# Tuning a minibinder against a pentapeptide repeat protein

The target is a pentapeptide repeat-containing protein from Methylophaga, or possibly one domain of it.

Target sequence: MKSMVIITALSLCSTAAFAYDKIYLKRLLEQNQCHHCDLSEAPLENHDLQGADMSEANLKGIILTNANVKGAWFTHSRMHGAQLEGANLSNSLMDYTQLIDANLKNATLDGAHLIFSDMSGADLTGASMIGVHDRGIKFCNTTMPDGTVNNDGC

Starting sequence of the 63-residue helical minibinder: DKPEDLLEIFKAHAESAKENGRNSSHLKRALDRALREFRKFNDDEEAFESFVQKAQELLKAIQ

Predicted complex (target, then binder):
């Protein structure tokens, strides 16, 4: 019974996962890499993930509140609804990243690479964005660091 | 979409890998991604070879 349920749940996670697989969380924490993983809704608040590879991954709803993700790789990842308030994203690689509806309040994005990222519905209130590589960012219903709403990419 | 953008993104990954002590598999992954993105919009073999050569030169300069 449990084995059949586990196999079914893993199959569903590969097609429409709403929650992370604990095997991927363990890999990330032990090896600091989880390329192409499913870490959706993973509880990683306050974690030290400096330089971690989470590229090409399902990161929808991931909880990185106050986490250290300086220099981490998010390139080509789906981060819809990610919780990043207060996170250190300095020098992170977020090119082609979907940050749709992400909570980035008070995050540090200094030096981050955001080329062709999608920030539709994201909240950047109080975030620092000094020296970001920002070519091609999509802003649609995006709250900017000063609290104003940017709709230039709708 | 422009080759220059793809090279910029690749350079950033290569520099990040060096700074974080990443192994050759991280660099290969970053290179493969850049080549895959180039191929989406360009099927000219001479342009592809030129792009590969530029990416390899970036790796040498970072080493």
């Amino acid at each position: 019974m449990k084995s059949m349920v586990i196999i079914t749940a893993l199959s569903l996670c590969s097609t429409a996962a709403f929650a992370y697989d604990k095997i991927y969380l363990k890999r990330l924490l032990e090896q600091n890499q989880c390329h192409h993983c499913d870490l959706s809704e993973a509880p990683l608040e306050n974690h030290d993930l400096q330089g971690a590879d989470m590229s090409e991954a399902n990161l929808k709803g991931i909880i990185l509140t106050n986490a250290n993700v300086k220099g981490a790789w998010f390139t080509h990842s789906r981060m819809h609804g990610a919780q990043l308030e207060g996170a250190n994203l300095s020098n992170s690689l977020m090119d082609y990243t979907q940050l749709i509806d992400a909570n980035l309040k008070n995050a540090t994005l200094d030096g981050a690479h955001l080329i062709f990222s999608d920030m539709s519905g994201a909240d950047l209130t109080g975030a620092s964005m000094i020296g970001v590589h920002d070519r091609g960012i999509k802003f649609c219903n995006t709250t900017m660091p000063d609290g104003t709403v940017n709709n230039d990419g709708c | 979409d422009k080759p220059e953008d793809l090279l910029e993104i690749f350079k950033a990954h290569a520099e990040s890998a060096k700074e974080n002590g990443r192994n050759s598999s991280h660099l290969k992954r970053a290179l493969d991604r850049a080549l895959r993105e180039f191929r989406k919009f360009n099927d000219d073999e001479e342009a592809f070879e030129s792009f590969v050569q530029k990416a390899q030169e970036l790796l040498k300069a970072i080493q």

The site lies across the target's loops. It includes aromatic Trp73, Tyr96 and Phe116, aliphatic Leu93 and Ile115, acidic Asp53, Glu56 and Asp95, basic Arg135 and several histidines. All structures and binding changes described here are computed, and none has been checked by experiment.

## Variant 1

Q: Binder Arg29 touches target His35 and forms a salt bridge with Asp53. Binder Arg33 pairs with target Glu56, hydrogen-bonds to Ser55 and rests against Thr75 and His76. Should I prioritize arginine 29 to histidine with arginine 33 to glutamate?

A: No, predicted binding falls, and the starting design remains the running best. His29 still touches target His35 and Glu33 hydrogen-bonds to target His76, but both salt bridges disappear. Their loss, plus repulsion between Glu33 and target Glu56, probably explains the drop, though the two mutations' effects cannot be separated.

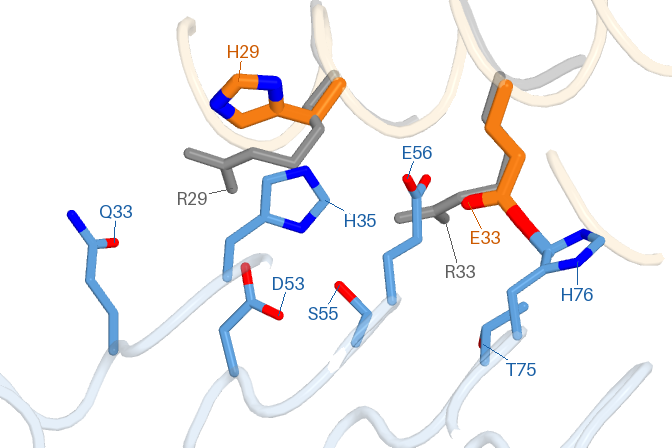
Arginine 29 to histidine and arginine 33 to glutamate near target His35, Asp53, Glu56 and His76, with old side chains gray, new ones orange and target residues blue. Throughout, dashed lines are the polar contacts of just the one model drawn; the text counts only contacts that most of the models share.

## Variant 2

Q: Arg22, in a binder loop, touches target Gly51 and hydrogen-bonds to its backbone. If arginine 22 were changed to lysine, would predicted binding suffer?

A: No, it is expected to improve, making this the running best. Lys22 keeps the backbone bond and now lies against target Trp73. Its flexible carbon chain may suit the broad indole ring.

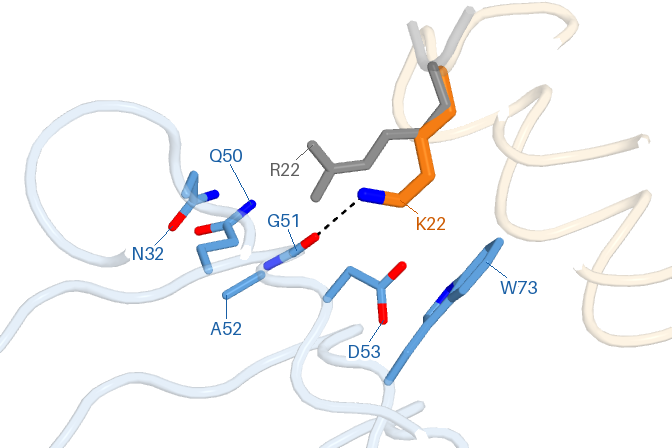
Arginine 22 to lysine near target Gly51 and Trp73.

## Variant 3

Q: Asn20, in the binder's first helix, only grazes target Gly71. Is asparagine 20 to glutamine tolerated without loss of modelled affinity?

A: Yes, modelled affinity even improves, and the mutation is carried forward. Gln20 hydrogen-bonds to the backbone of target Gly71, probably because one extra methylene brings its amide within reach.

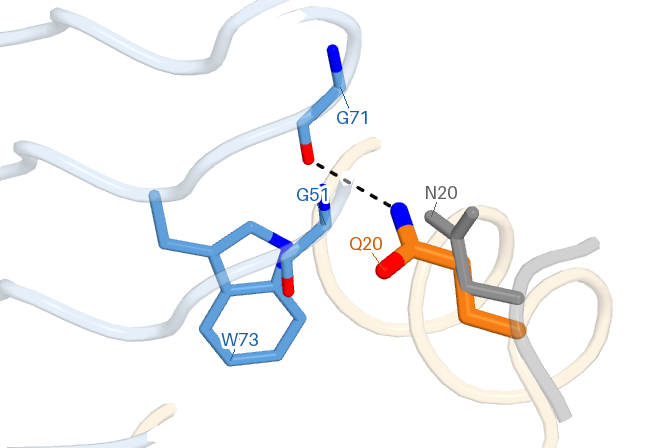
Asparagine 20 to glutamine near target Gly51, Gly71 and Trp73.

## Variant 4

Q: His13, in the binder's first helix, nestles against target Trp73, Thr75 and Leu93, hydrogen-bonding to Thr75. Should I prioritize histidine 13 to threonine?

A: No, computed binding falls, so histidine stays. Thr13 still meets target Trp73 and Leu93 but loses Thr75. Although threonine can form hydrogen bonds, it seems too short to make this one.

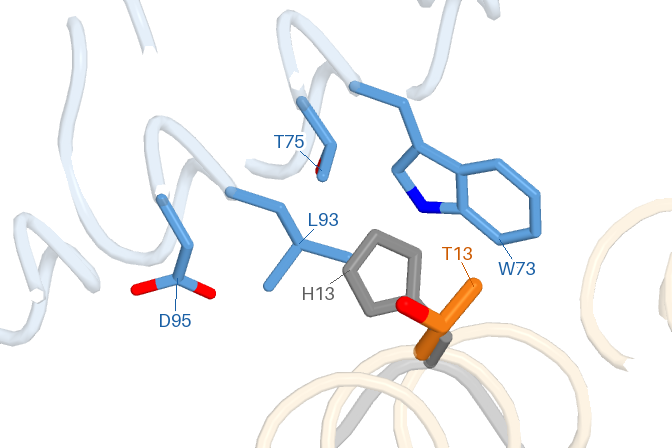
Histidine 13 to threonine near target Trp73, Thr75 and Leu93.

## Variant 5

Q: Ile9, also in the binder's first helix, sits against target Asp95, Tyr96 and Ile115. Would predicted binding suffer with isoleucine 9 to lysine?

A: Yes, it is predicted to suffer badly, and the running best stands. The variant cannot be placed reliably on the target, so its contacts are unknown. Burying a charge beside target Tyr96 and Ile115 may cost more than nearby Asp95 can repay.

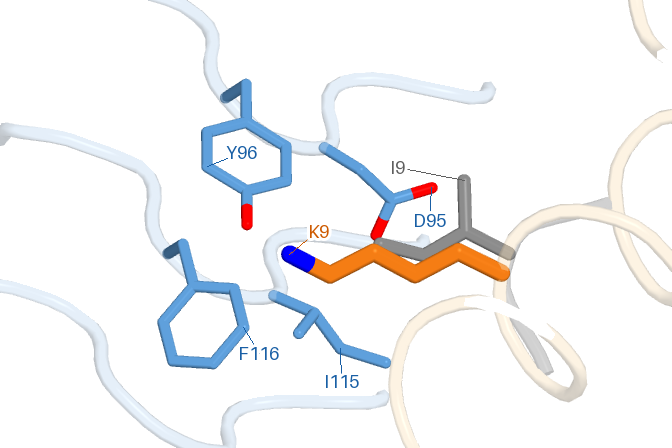
Isoleucine 9 to lysine, laid onto the earlier design's pose, near target Asp95, Tyr96 and Ile115.

## Variant 6

Q: In the binder's first helix, Asp5 touches target Phe116 and forms a salt bridge with Arg135, while binder Ser16 contacts and hydrogen-bonds to target Trp73. Is aspartate 5 to glutamine with serine 16 to tyrosine tolerated?

A: No, much of the predicted affinity is lost, and neither mutation is kept. No trustworthy bound arrangement emerges. Removing the charge that pairs with target Arg135 could be responsible, as could crowding Trp73 with a bulky ring.

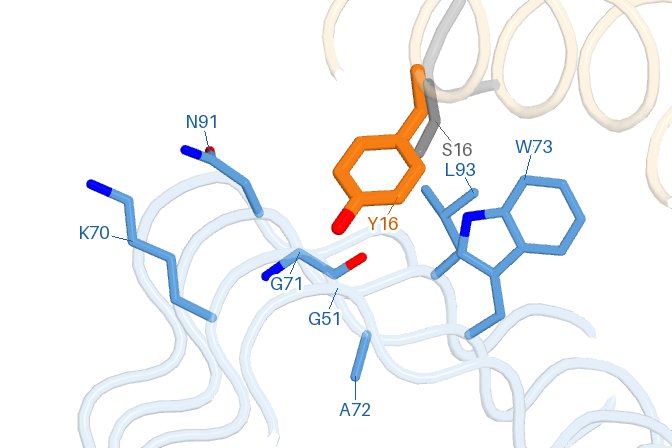
Serine 16 to tyrosine, superimposed on the earlier design's pose, near target Gly71, Trp73 and Leu93.

## Variant 7

Q: Ile62, in the binder's third helix, has no lasting contact with the target. Should I prioritize isoleucine 62 to valine?

A: There is no particular reason to, as predicted binding is about the same, and isoleucine stays. Val62 does not engage the target either, which likely explains why trimming it matters little.

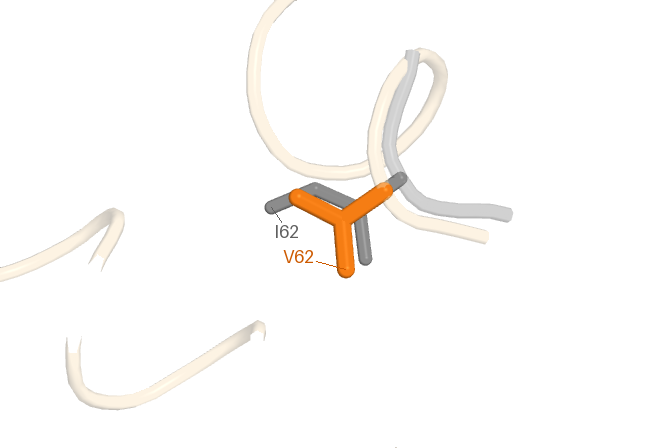
Isoleucine 62 to valine, with no target residue close enough to show.

## Variant 8

Q: Arg33, in the binder's second helix, lies along target Glu56, Thr75 and His76 and forms a salt bridge with Glu56. If arginine 33 were changed to methionine, would modelled binding suffer?

A: No, modelled binding actually improves, giving a new running best. Met33 touches the same residues without the salt bridge. Elsewhere, binder Lys2 gains a hydrogen bond to target Tyr96, and binder Glu37 settles against that ring. A flexible, uncharged side chain may fit this patch without the cost of stripping water from a charge.

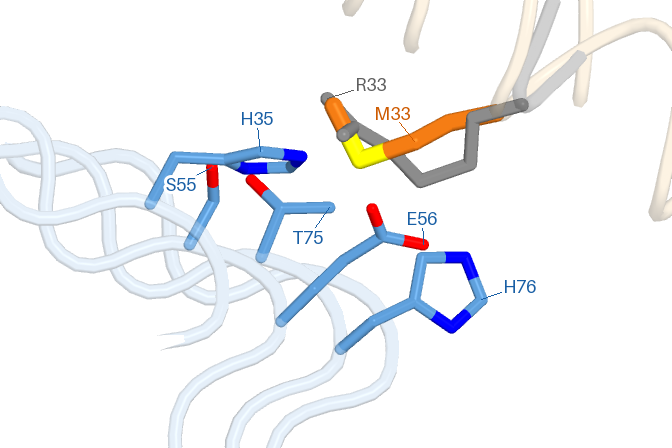
Arginine 33 to methionine near target Glu56, Thr75 and His76.

## Variant 9

Q: Binder His13 hydrogen-bonds to target Thr75 beside Trp73 and Leu93. Glu37, in the binder's second helix, touches target His76 and Tyr96. Is histidine 13 to valine with glutamate 37 to glutamine tolerated?

A: No, computed affinity drops sharply, and the pair is discarded. Val13 retains target Trp73 and Leu93 but loses Thr75, while Gln37 keeps its neighbours. Binder Met33 also loses target Thr75, binder His26 leaves target Asp53, and binder Asp1 replaces Lys2 in bonding to target Tyr96. The missing bond to Thr75 is a plausible cause, as in variant 4, but neutralizing position 37 may contribute.

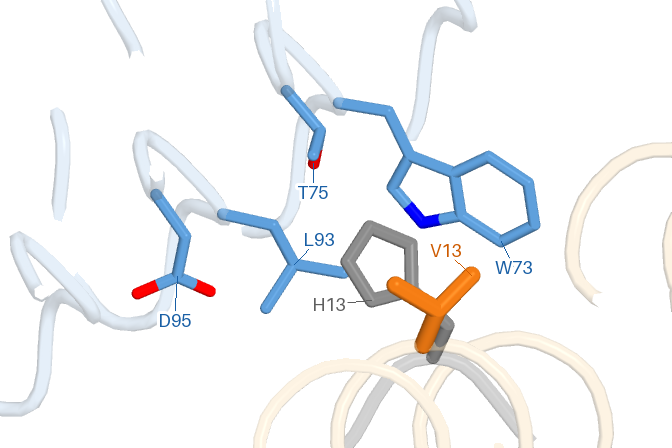
Histidine 13 to valine near target Trp73, Thr75 and Leu93.

## Variant 10

Q: At the binder's amino terminus, Asp1 makes no consistent target contact, and Lys2 hydrogen-bonds to target Tyr96. Should I prioritize aspartate 1 to serine with lysine 2 to leucine?

A: Yes, predicted binding rises, and both mutations join the running best. Ser1 remains free, while Leu2 gives up the hydrogen bond and leans on target Phe116. That hydrophobic contact is a likely benefit, although neither mutation is tested alone.

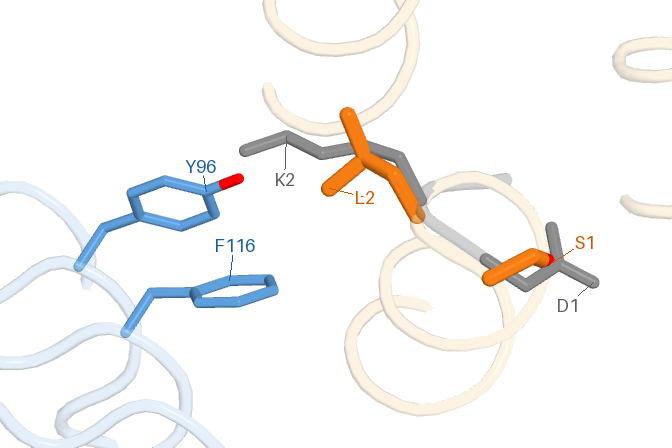
Aspartate 1 to serine and lysine 2 to leucine, with target Tyr96 and Phe116.

## Variant 11

Q: In the binder's second helix, His26 touches target Asp53 and Trp73, and Glu37 touches target His76 and Tyr96. Would predicted binding suffer with histidine 26 to valine and glutamate 37 to aspartate?

A: Yes, it is expected to weaken, so the running best is unchanged. Val26 keeps target Trp73 but loses Asp53. Binder Asp37 retains its neighbours and hydrogen-bonds to target His76, and binder Arg29 gains a hydrogen bond to target His35. Short, nonpolar valine may suit the acidic Asp53 poorly, but this pair alone cannot show which mutation is responsible.

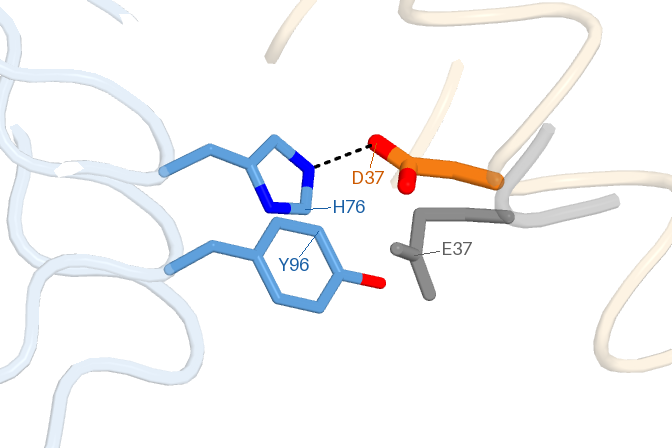
Glutamate 37 to aspartate near target His76 and Tyr96.

## Variant 12

Q: Binder Glu37 rests on target His76 and Tyr96, while Phe41, further along the same binder helix, has no stable target contact. Is glutamate 37 to aspartate with phenylalanine 41 to glutamine tolerated?

A: Yes, with modelled affinity about unchanged, though the pair is not carried forward. Asp37 again adds a hydrogen bond to target His76, and Gln41 stays off the interface. The shorter acid appears acceptable, which points to binder Val26 as the likelier problem in variant 11.

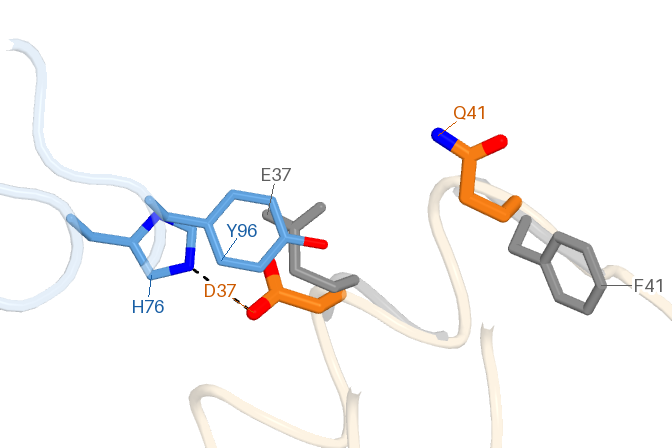
Glutamate 37 to aspartate and phenylalanine 41 to glutamine, with target His76 and Tyr96.

## Variant 13

Q: Glu8, in the binder's first helix, touches target Ile115, hydrogen-bonds to His133 and forms a salt bridge with Arg135. Binder loop residue Asn42 has no regular target partner. Should I prioritize glutamate 8 to aspartate with asparagine 42 to serine?

A: Not particularly, since computed binding hardly moves, and the running best stands. Neither Asp8 nor Ser42 holds a contact with the target. The contacts do not explain why losing Glu8's interactions costs so little.

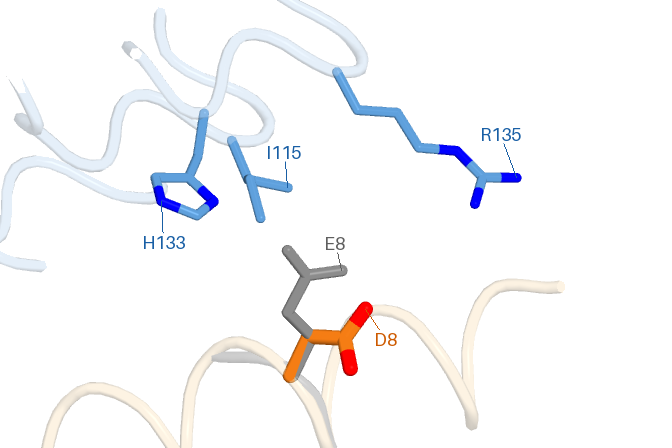
Glutamate 8 to aspartate near target Ile115, His133 and Arg135.

## Variant 14

Q: Binder Asn42 lacks any persistent target contact. If asparagine 42 to serine were made alone, would predicted binding suffer?

A: No, it is predicted to hold about steady, and asparagine stays. Ser42 remains unengaged, although binder Gln20 picks up contact with target Gly51. This suggests that serine was not masking a loss in variant 13, and that binder Glu8 contributes less than its contacts imply.

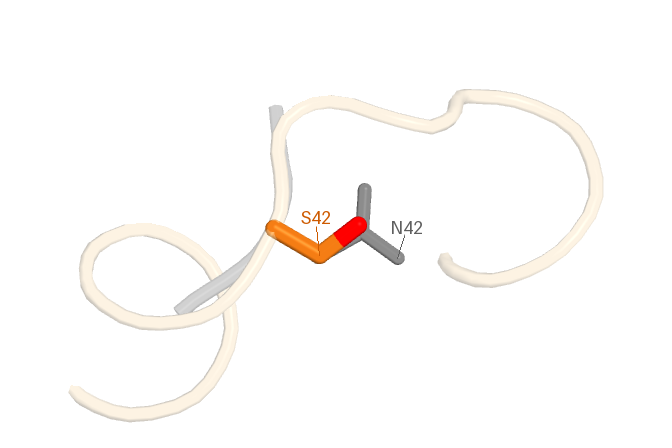
Asparagine 42 to serine, with no target residue near enough to draw.

## Variant 15

Q: Binder Met33 lies against target Glu56, Thr75 and His76. Is methionine 33 to lysine tolerated without loss of predicted affinity?

A: No, the predicted loss is large, so methionine stays. Lys33 forms a salt bridge with target Glu56 and keeps His76 but loses Thr75, while binder His26 slips away from target Asp53. Methionine outperforms both arginine and lysine, suggesting that uncharged coverage of this patch matters more than pairing with its acid.

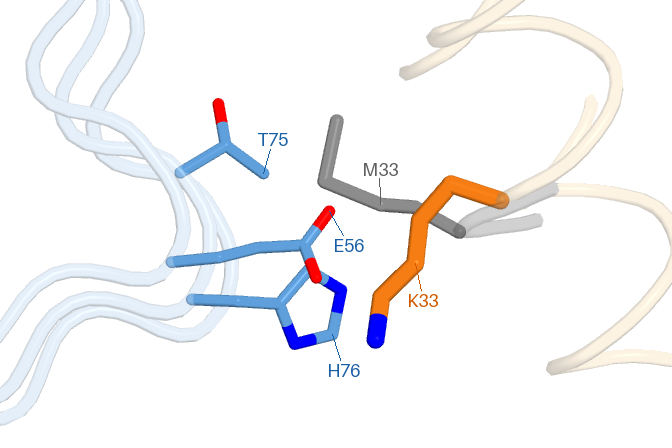
Methionine 33 to lysine near target Glu56, Thr75 and His76.

## Variant 16

Q: Binder Glu37 contacts target His76 and Tyr96. Should I prioritize glutamate 37 to methionine?

A: No, modelled binding falls steeply, and glutamate is retained. Met37 keeps target Tyr96 but loses His76. The binder's first helix also sheds close contacts: Leu2 with target Phe116, Asp5 with target Arg135, and Leu6 with target Tyr96. An acid beside target His76 may help seat the binder, which fits both the tolerance of aspartate and the decline of the variant containing Gln37.

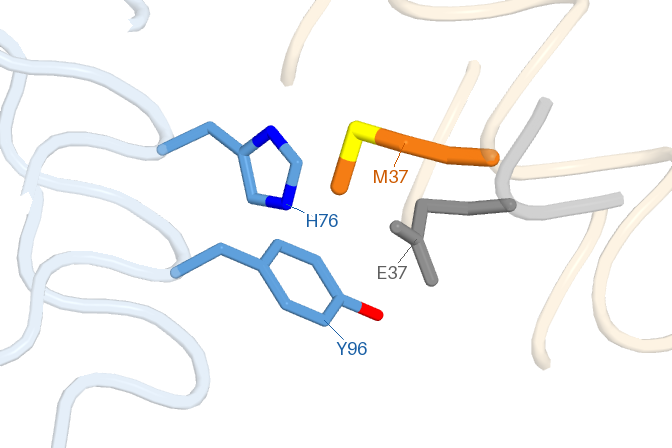
Glutamate 37 to methionine near target His76 and Tyr96.

## The final design

Variant 10 is the overall best and is predicted to bind far better than the start. It carries aspartate 1 to serine, lysine 2 to leucine, asparagine 20 to glutamine, arginine 22 to lysine and arginine 33 to methionine.

Final sequence: SLPEDLLEIFKAHAESAKEQGKNSSHLKRALDMALREFRKFNDDEEAFESFVQKAQELLKAIQ

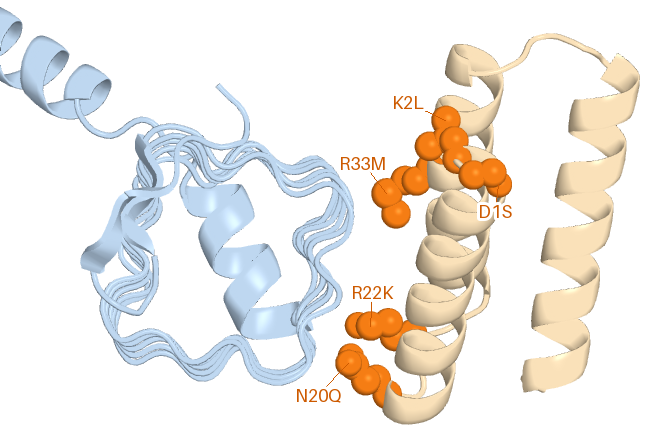
The final complex, with the target pale blue, the binder pale orange and side chains that differ from the start as orange spheres.

## What this target wants from a binder

Along the binder's first helix, the predictions favor hydrophobic Ile9 against target Tyr96 and Ile115, and His13 reaching target Thr75. Leu2 against target Phe116 is favored in combination with binder Ser1. Near the helix's end, they favor long, flexible hydrogen-bond donors: Gln20 for the backbone of target Gly71, and Lys22 for that of target Gly51, alongside Trp73.

On the binder's second helix, they favor uncharged Met33 across target Glu56, Thr75 and His76, and an acid at position 37 beside target His76. Binder Asp5, Ser16, His26 and Arg29 also look worth keeping, although their evidence comes only from paired mutations.

The predictions argue against lysine at binder positions 9 and 33, short branched side chains at 13, and methionine at 37. With less certainty, they discourage bulk at 16, valine at 26 and an acid at 33. The substitutions tried at 8, 41, 42 and 62 make little predicted difference.